User: The target is an LTXXQ motif family protein from Marinoscillum.

Target sequence: MNALKVTMFAALICLGYQGMAQRGSFDPAERVSQEKQNVLESMEDLTEDQQVVIDQIYENHLEKVQEITASTDGPSPEVREKMMVINKEKNELMKDVLSDEQYAKYEQLIARKGRGPRGK

Starting minibinder: MDKSEKIKYLRAKLIIEQFRNRLRKLKKRGGDEDISELAKKILKKLKKTLKEYGASEEMAQKIKKISNSDFSPDELQEKLEPFLEEFRKEIEK

Folding the sequences together gives this model.
């Protein structure tokens, strides 16, 4: 882990008493962009056609995430349910695009960012 | 439908979905110039995608006619939705 990422993380934590604005700028849209980058960089066996469609899948997904999060002041059961629906739709599209072996790797990649790998 | 054909179909489907979502957002802002520009970009992407599939001459003429017409954004959306279903059926033959 490089010192730049640790420094940025610490600065955000130090401003935590204003944390709602920092959490909003850090949260769902940033996570989508990071997930996309990780998937495209980590999966070395993607064809050009797969990469183009995956790029479009994530572009559409990001727009949905931004719409859901822009319409509320924060997490709620309704936001959680909407996010679960669009995440399921994204994963179904990825399953259609990827081979079974590729999809298994994709699931491992996206699970590393959630709480699943630690203790599920 | 094999995986390669399914990927190409999904690309076209996603481009149409993107158009729907962006059109809805632009209609809330009331920017007619932005809607026309968006429609041109989406139709160009869709025409390129259909050409890569080798879509039937009938489908190629339909999208070309739509792109050359002075349809409103709502009319374009109405024309594009049944077009995707027709395209899906052609691929599944």
């Amino acid at each position: 882990m490089n010192a730049l990422k640790v420094t940025m993380f610490a600065a955000l934590i130090c401003l935590g008493y204003q944390g709602m604005a920092q959490r909003g700028s850090f949260d769902p849209a940033e996570r989508v962009s990071q997930e996309k980058q990780n998937v495209l960089e980590s999966m070395e066996d993607l064809t050009e056609d797969q990469q183009v469609v995956i790029d479009q899948i994530y572009e559409n997904h990001l727009e949905k995430v931004q719409e859901i999060t822009a319409s509320t002041d924060g997490p709620s059961p309704e936001v959680r349910e909407k996010m679960m629906v669009i995440n399921k739709e994204k994963n179904e599209l990825m399953k259609d695009v990827l081979s079974d072996e590729q999809y298994a790797k994709y699931e491992q990649l996206i699970a590393r960012k959630g709480r699943g790998p630690r203790g599920k | 439908m094999d995986k390669s054909e399914k990927i190409k179909y999904l690309r076209a489907k996603l481009i149409i979905e993107q158009f729907r979502n962006r059109l809805r957002k632009l209609k809330k802002r009331g920017g007619d110039e932005d809607i026309s520009e968006l429609a041109k970009k989406i139709l160009k992407k869709l025409k390129k995608t259909l050409k890569e599939y080798g879509a039937s001459e009938e489908m190629a003429q339909k999208i070309k006619k739509i792109s050359n017409s002075d349809f409103s954004p709502d009319e374009l959306q109405e024309k594009l939705e049944p077009f995707l279903e027709e395209f899906r059926k052609e691929i599944e033959k």

Advisor: All structures and binding effects here are inferred by computation, not measured.

User: The first trial is K3M+I7L, in the binder's first helix. Lys3 hydrogen-bonds to the backbone of target Asp96 and Leu98, and Ile7 rests against target Asp49, Val53 and Val97. What is the expected effect on binding?

Advisor: Essentially none is expected, so the starting design remains the reference, the best so far. Met3 only grazes target Asp96 and Val97, while Leu7 keeps isoleucine's partners and adds target Gln50. The similar side chain probably fills the same role.

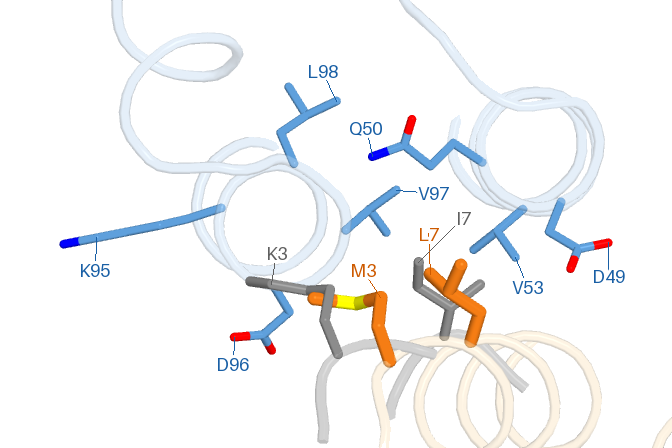
K3M+I7L near target Val53, Asp96 and Val97, with old side chains gray, new ones orange and target residues blue. Throughout, dashed lines are the polar contacts of just the one model drawn; the discussion ignores those that don't recur across predictions.

User: Next is K3M+A12V+N21R, along the same helix. Lys3 bonds to the target backbone, Ala12 has no stable contact, and Asn21 brushes target Lys64. Would this variant bind less well?

Advisor: No, it is predicted to bind better, and becomes the reference. Met3 lies against target Val97 and Leu98. Arg21 forms a salt bridge with target Glu63 and leans on target Lys64 despite their like charges, while Val12 makes no lasting contact. The nonpolar packing and new charge pair may both help, but neither is isolated.

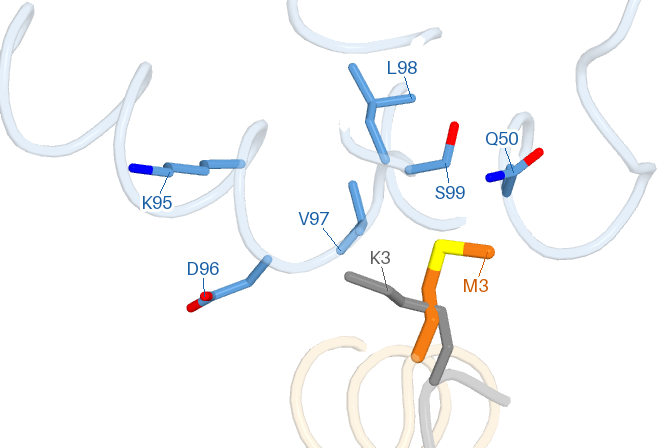
K3M beside target Asp96, Val97 and Leu98.

User: In K6H+L14Q+Q18Y, Lys6 pairs with target Asp96. Leu14 sits against target Gln56 and Ile57, with a backbone hydrogen bond to Asn60, and Gln18 hydrogen-bonds to target Gln56, Glu59 and Glu63. Is this version a better binder?

Advisor: No, it is predicted to be far poorer. His6 loses the salt bridge, Gln14 touches target Ile57 and bonds to Asn60, and Tyr18 merely rests on target Glu63. Losing polar links and a hydrophobic side chain together probably explains it.

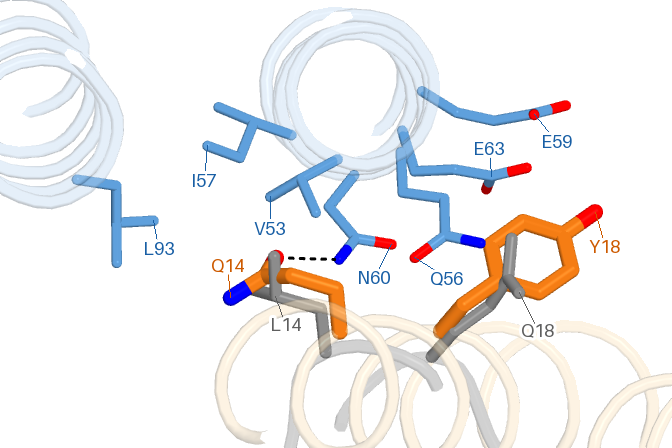
L14Q+Q18Y among target Gln56, Ile57, Asn60 and Glu63.

User: L10I+I15N+R22N also alters the first helix. Leu10 contacts target Leu93, Ile15 skims Gln56, and Arg22 forms salt bridges with target Glu59 and Glu63. What effect is expected?

Advisor: It is expected to diminish binding greatly. Ile10 reaches target Val53, Leu93 and Asp96, and Asn15 bonds to target Gln56, but Asn22 has no stable partner. Binder Gln18 also loses its bonds to target Gln56 and Glu59. The new contacts apparently cannot make up for a weaker hold on the acidic patch.

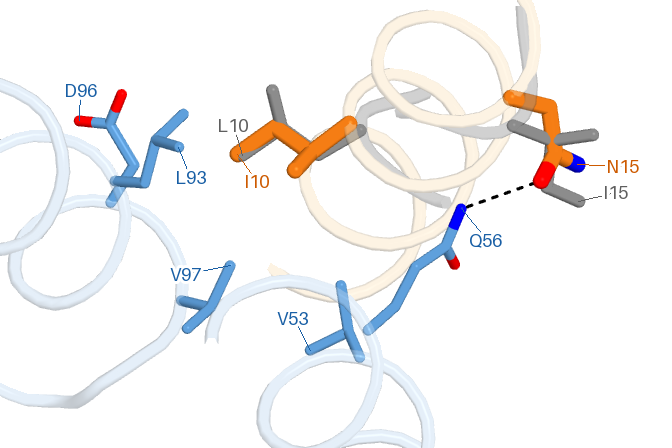
L10I+I15N near target Val53, Gln56 and Leu93.

User: Q18V+R24T replaces the binder's hydrogen-bonding Gln18 and its Arg24, which pairs with target Glu67. Would it bind less well than the reference?

Advisor: Yes, much less well, by prediction. Val18 hardly reaches target Asn60 and Glu63, and Thr24 has no lasting contact. Both side chains seem too short to replace the polar links, and valine's cannot hydrogen-bond.

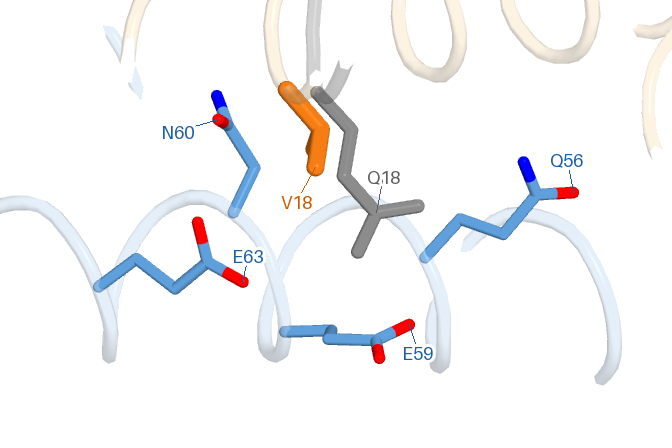
Q18V facing target Gln56, Glu59, Asn60 and Glu63.

User: I7L+Q18T changes the same glutamine and Ile7, which now touches target Asp49, Gln50, Val53 and Val97. Is this the better binder?

Advisor: No, it is modelled as far poorer. Leu7 keeps those partners, while Thr18 bonds to target Asn60 instead of Gln56, Glu59 and Glu63. Since I7L was tolerated alongside K3M earlier, the short threonine is the likelier cause.

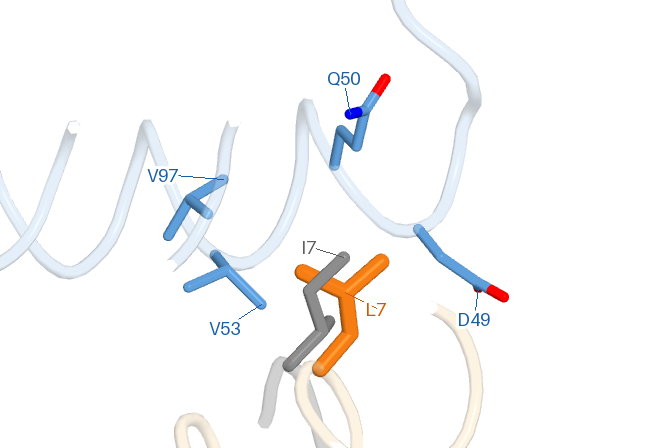
I7L amid target Asp49, Gln50, Val53 and Val97.

User: What should L14K+Q18N do? Leu14 lies against target Gln56 and Ile57, one helical turn from Gln18 and its hydrogen bonds.

Advisor: It is expected to diminish binding sharply. No reliable bound arrangement emerges, so the new contacts are unknown. Plausibly, lysine's charge suits target Ile57 poorly, and asparagine lacks glutamine's reach.

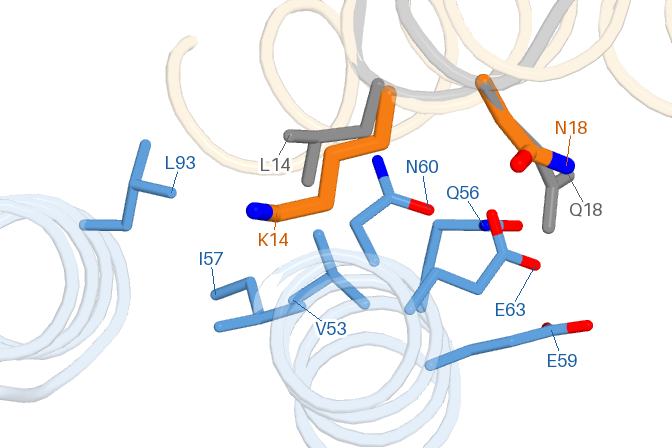
L14K+Q18N overlaid on the reference pose, near target Gln56, Ile57 and Glu63.

User: I7T+L14D changes the binder residues resting on target Val53 and Val97, and on Gln56 and Ile57, respectively. Would it bind less well?

Advisor: Yes, predicted binding is far weaker. The binder's placement is uncertain, but putting polar and charged groups against nonpolar target side chains would probably cost hydrophobic packing.

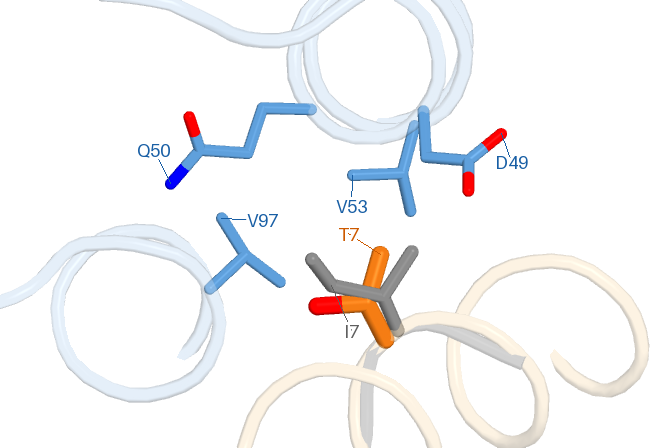
I7T overlaid on the reference pose, beside target Val53 and Val97.

User: L14Q+R22Y replaces the leucine against target Ile57 and the arginine paired with target Glu59 and Glu63. Is it better than the reference?

Advisor: No, it is computed to be a much poorer binder. There is no dependable pose to read contacts from, though losing both leucine's nonpolar bulk and arginine's charge is a plausible cause.

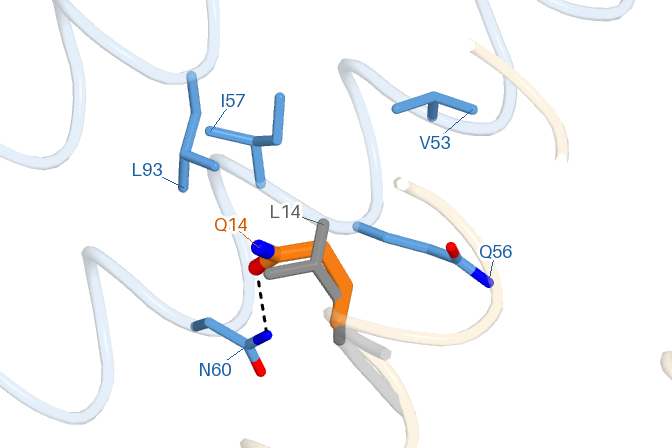
L14Q near target Gln56, Ile57 and Asn60.

User: Consider Q18F+R21W+Y53R. Gln18 bonds to target Gln56, Glu59 and Glu63, Arg21 contacts target Glu63 and Lys64, and binder Tyr53, in the second helix, has no stable partner. What is the expected effect?

Advisor: Binding is expected to stay about level, so the reference is unchanged. Phe18 lies across target Glu59, Asn60 and Glu63. Trp21 covers target Glu63, Lys64 and Glu67, hydrogen-bonding to Glu67 and the Glu63 backbone. Binder Arg53 and Arg11 gain salt bridges with target Asp49. These additions may offset the loss of glutamine's bonds.

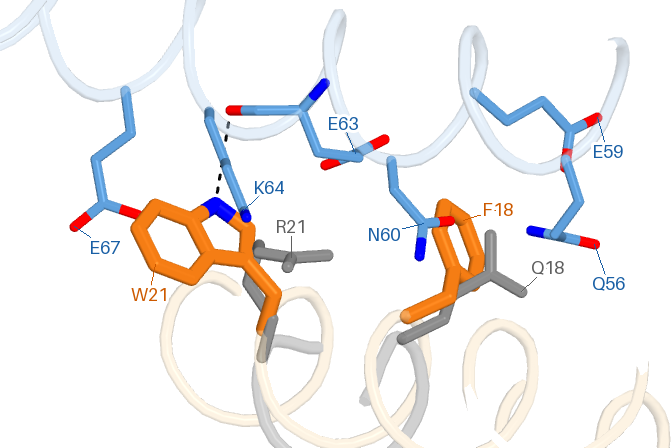
Q18F+R21W along target Glu59, Glu63, Lys64 and Glu67.

User: In M3Q+E17W, Met3 rests on target Val97 and Leu98, and Glu17, in the first helix, grazes target Asn60. Would this variant bind less well?

Advisor: Yes, it is predicted to bind less well. Gln3 touches target Val97 and bonds to its backbone but leaves Leu98, and Trp17 finds no steady partner. Binder Gln18 also loses its bond to target Gln56. Either substitution could be responsible.

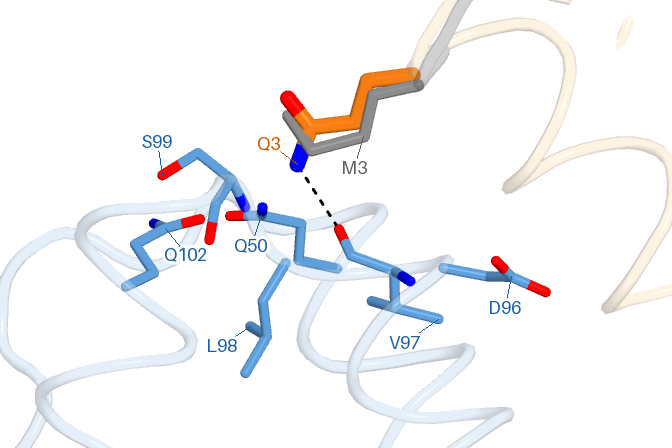
M3Q beside target Val97 and Leu98.

User: E17D+E33K changes that same glutamate near target Asn60, plus binder Glu33, which sits in the second helix without a stable target contact. Is this version better?

Advisor: Yes, it is predicted to be the better binder, and becomes the reference. Asp17 still only brushes target Asn60, and Lys33 has no lasting contact, so contacts do not explain the gain. A more positive net charge might suit this acidic target surface.

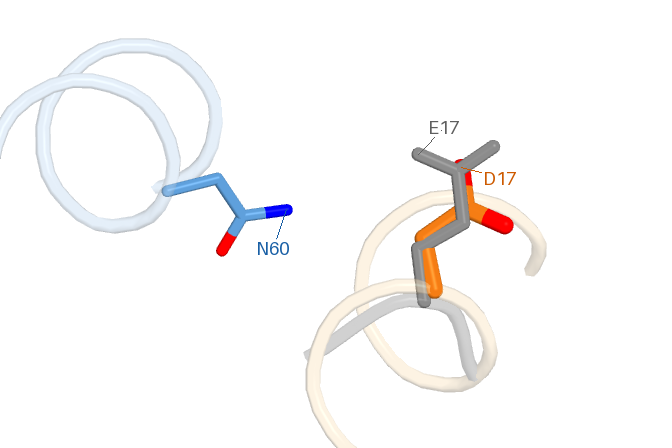
E17D beside target Asn60.

User: S4P+Q18A changes Ser4, early in the first helix with no steady target partner, and Gln18, still bonded to target Gln56, Glu59 and Glu63. What effect is expected?

Advisor: A large drop in binding is expected. Ala18 only skims target Gln56 and Asn60, and Pro4 makes no stable contact. The missing hydrogen bonds probably matter, though proline could also disturb the helix.

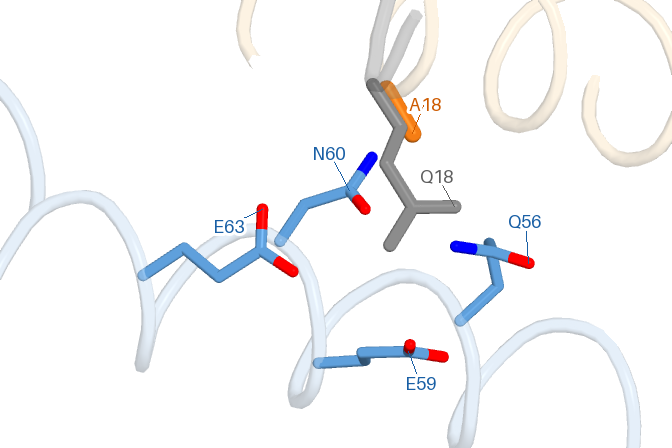
Q18A facing target Gln56, Glu59, Asn60 and Glu63.

User: M3Y+Q18F replaces that glutamine and the methionine on target Val97 and Leu98. Would it bind less well?

Advisor: Yes, far less well in the prediction. Tyr3 contacts target Gln50 and Val97, hydrogen-bonding to the former and the latter's backbone. Phe18 again covers target Glu59, Asn60 and Glu63, while binder Ile7 and Leu10 lose target Val53 and Leu93, respectively. Phenylalanine may need its earlier companions, R21W+Y53R, or the bulky tyrosine may unsettle nearby packing.

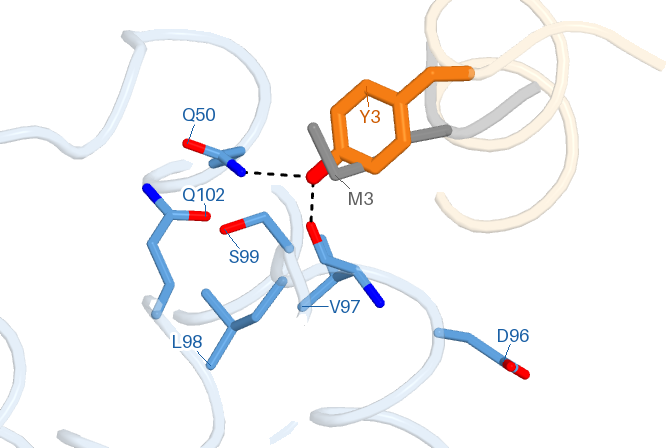
M3Y near target Gln50, Val97 and Leu98.

User: K62R+D74E+R88Q alters the binder's third and fourth helices, at positions without stable target contacts. Is it a better binder?

Advisor: No, it is predicted to be poorer. The new residues do not engage the target either. Binder Leu10 loses its contact with target Leu93, but the contacts offer no clear link to these substitutions.

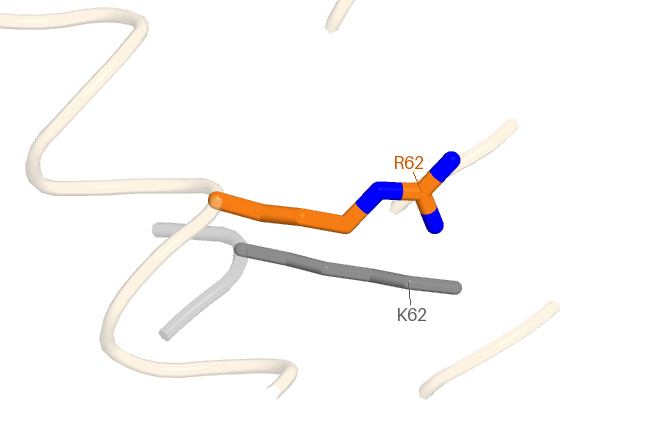
K62R, with no target residue close enough to draw.

User: In L14E+R21F+K25F, Leu14 lies on target Gln56 and Ile57, Arg21 pairs with target Glu63, and Lys25, also in the first helix, now has no steady partner. What is the expected effect?

Advisor: It is expected to diminish binding greatly, and no trustworthy pose emerges. Placing a carboxylate against target Ile57 while removing positive charges probably suits this acidic face badly.

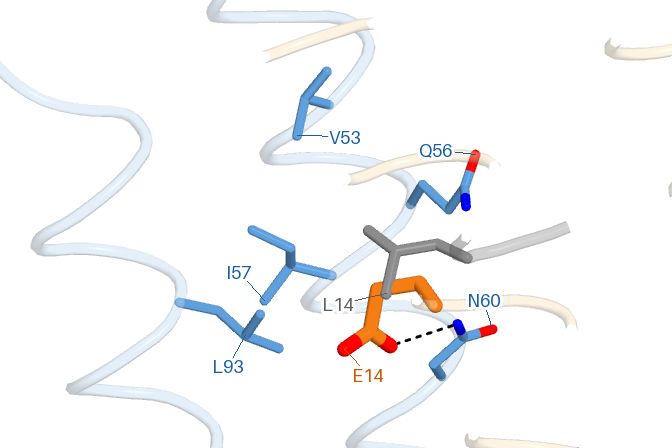
L14E near target Gln56, Ile57 and Asn60.

User: Which design is best overall?

Advisor: The one carrying K3M+A12V+E17D+N21R+E33K. It is predicted to bind far better than the start, with a confidently modelled interface.

Final sequence: MDMSEKIKYLRVKLIIDQFRRRLRKLKKRGGDKDISELAKKILKKLKKTLKEYGASEEMAQKIKKISNSDFSPDELQEKLEPFLEEFRKEIEK

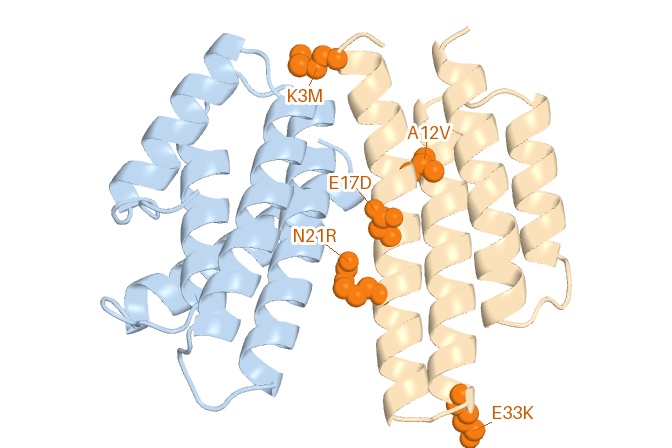
The final complex, with the target pale blue, the binder pale orange and side chains that differ from the start as orange spheres.

User: What does this target want from a binder?

Advisor: The predictions favor a helix with a largely nonpolar stretch followed by a polar, positive one. Binder Met3, Ile7, Leu10 and Leu14 supply hydrophobic side chains for target Val53, Ile57, Leu93, Val97 and Leu98, and leucine also appears acceptable at position 7. Binder Lys6 and Arg11 add packing against target Asp96, Val52 and Val53.

Further along, they favor Gln18 for hydrogen bonds to target Gln56, Glu59 and Glu63, and arginines at 21, 22 and 24 for target Glu59, Glu63 and Glu67. Binder Lys45 supports this patch from the second helix.

They disfavor polar or charged residues at binder position 14, shorter side chains at 18, and removal of Arg22 or Arg24. An aromatic residue at 18 holds level only alongside R21W+Y53R. Because every trial combines substitutions, each single-position preference remains an inference.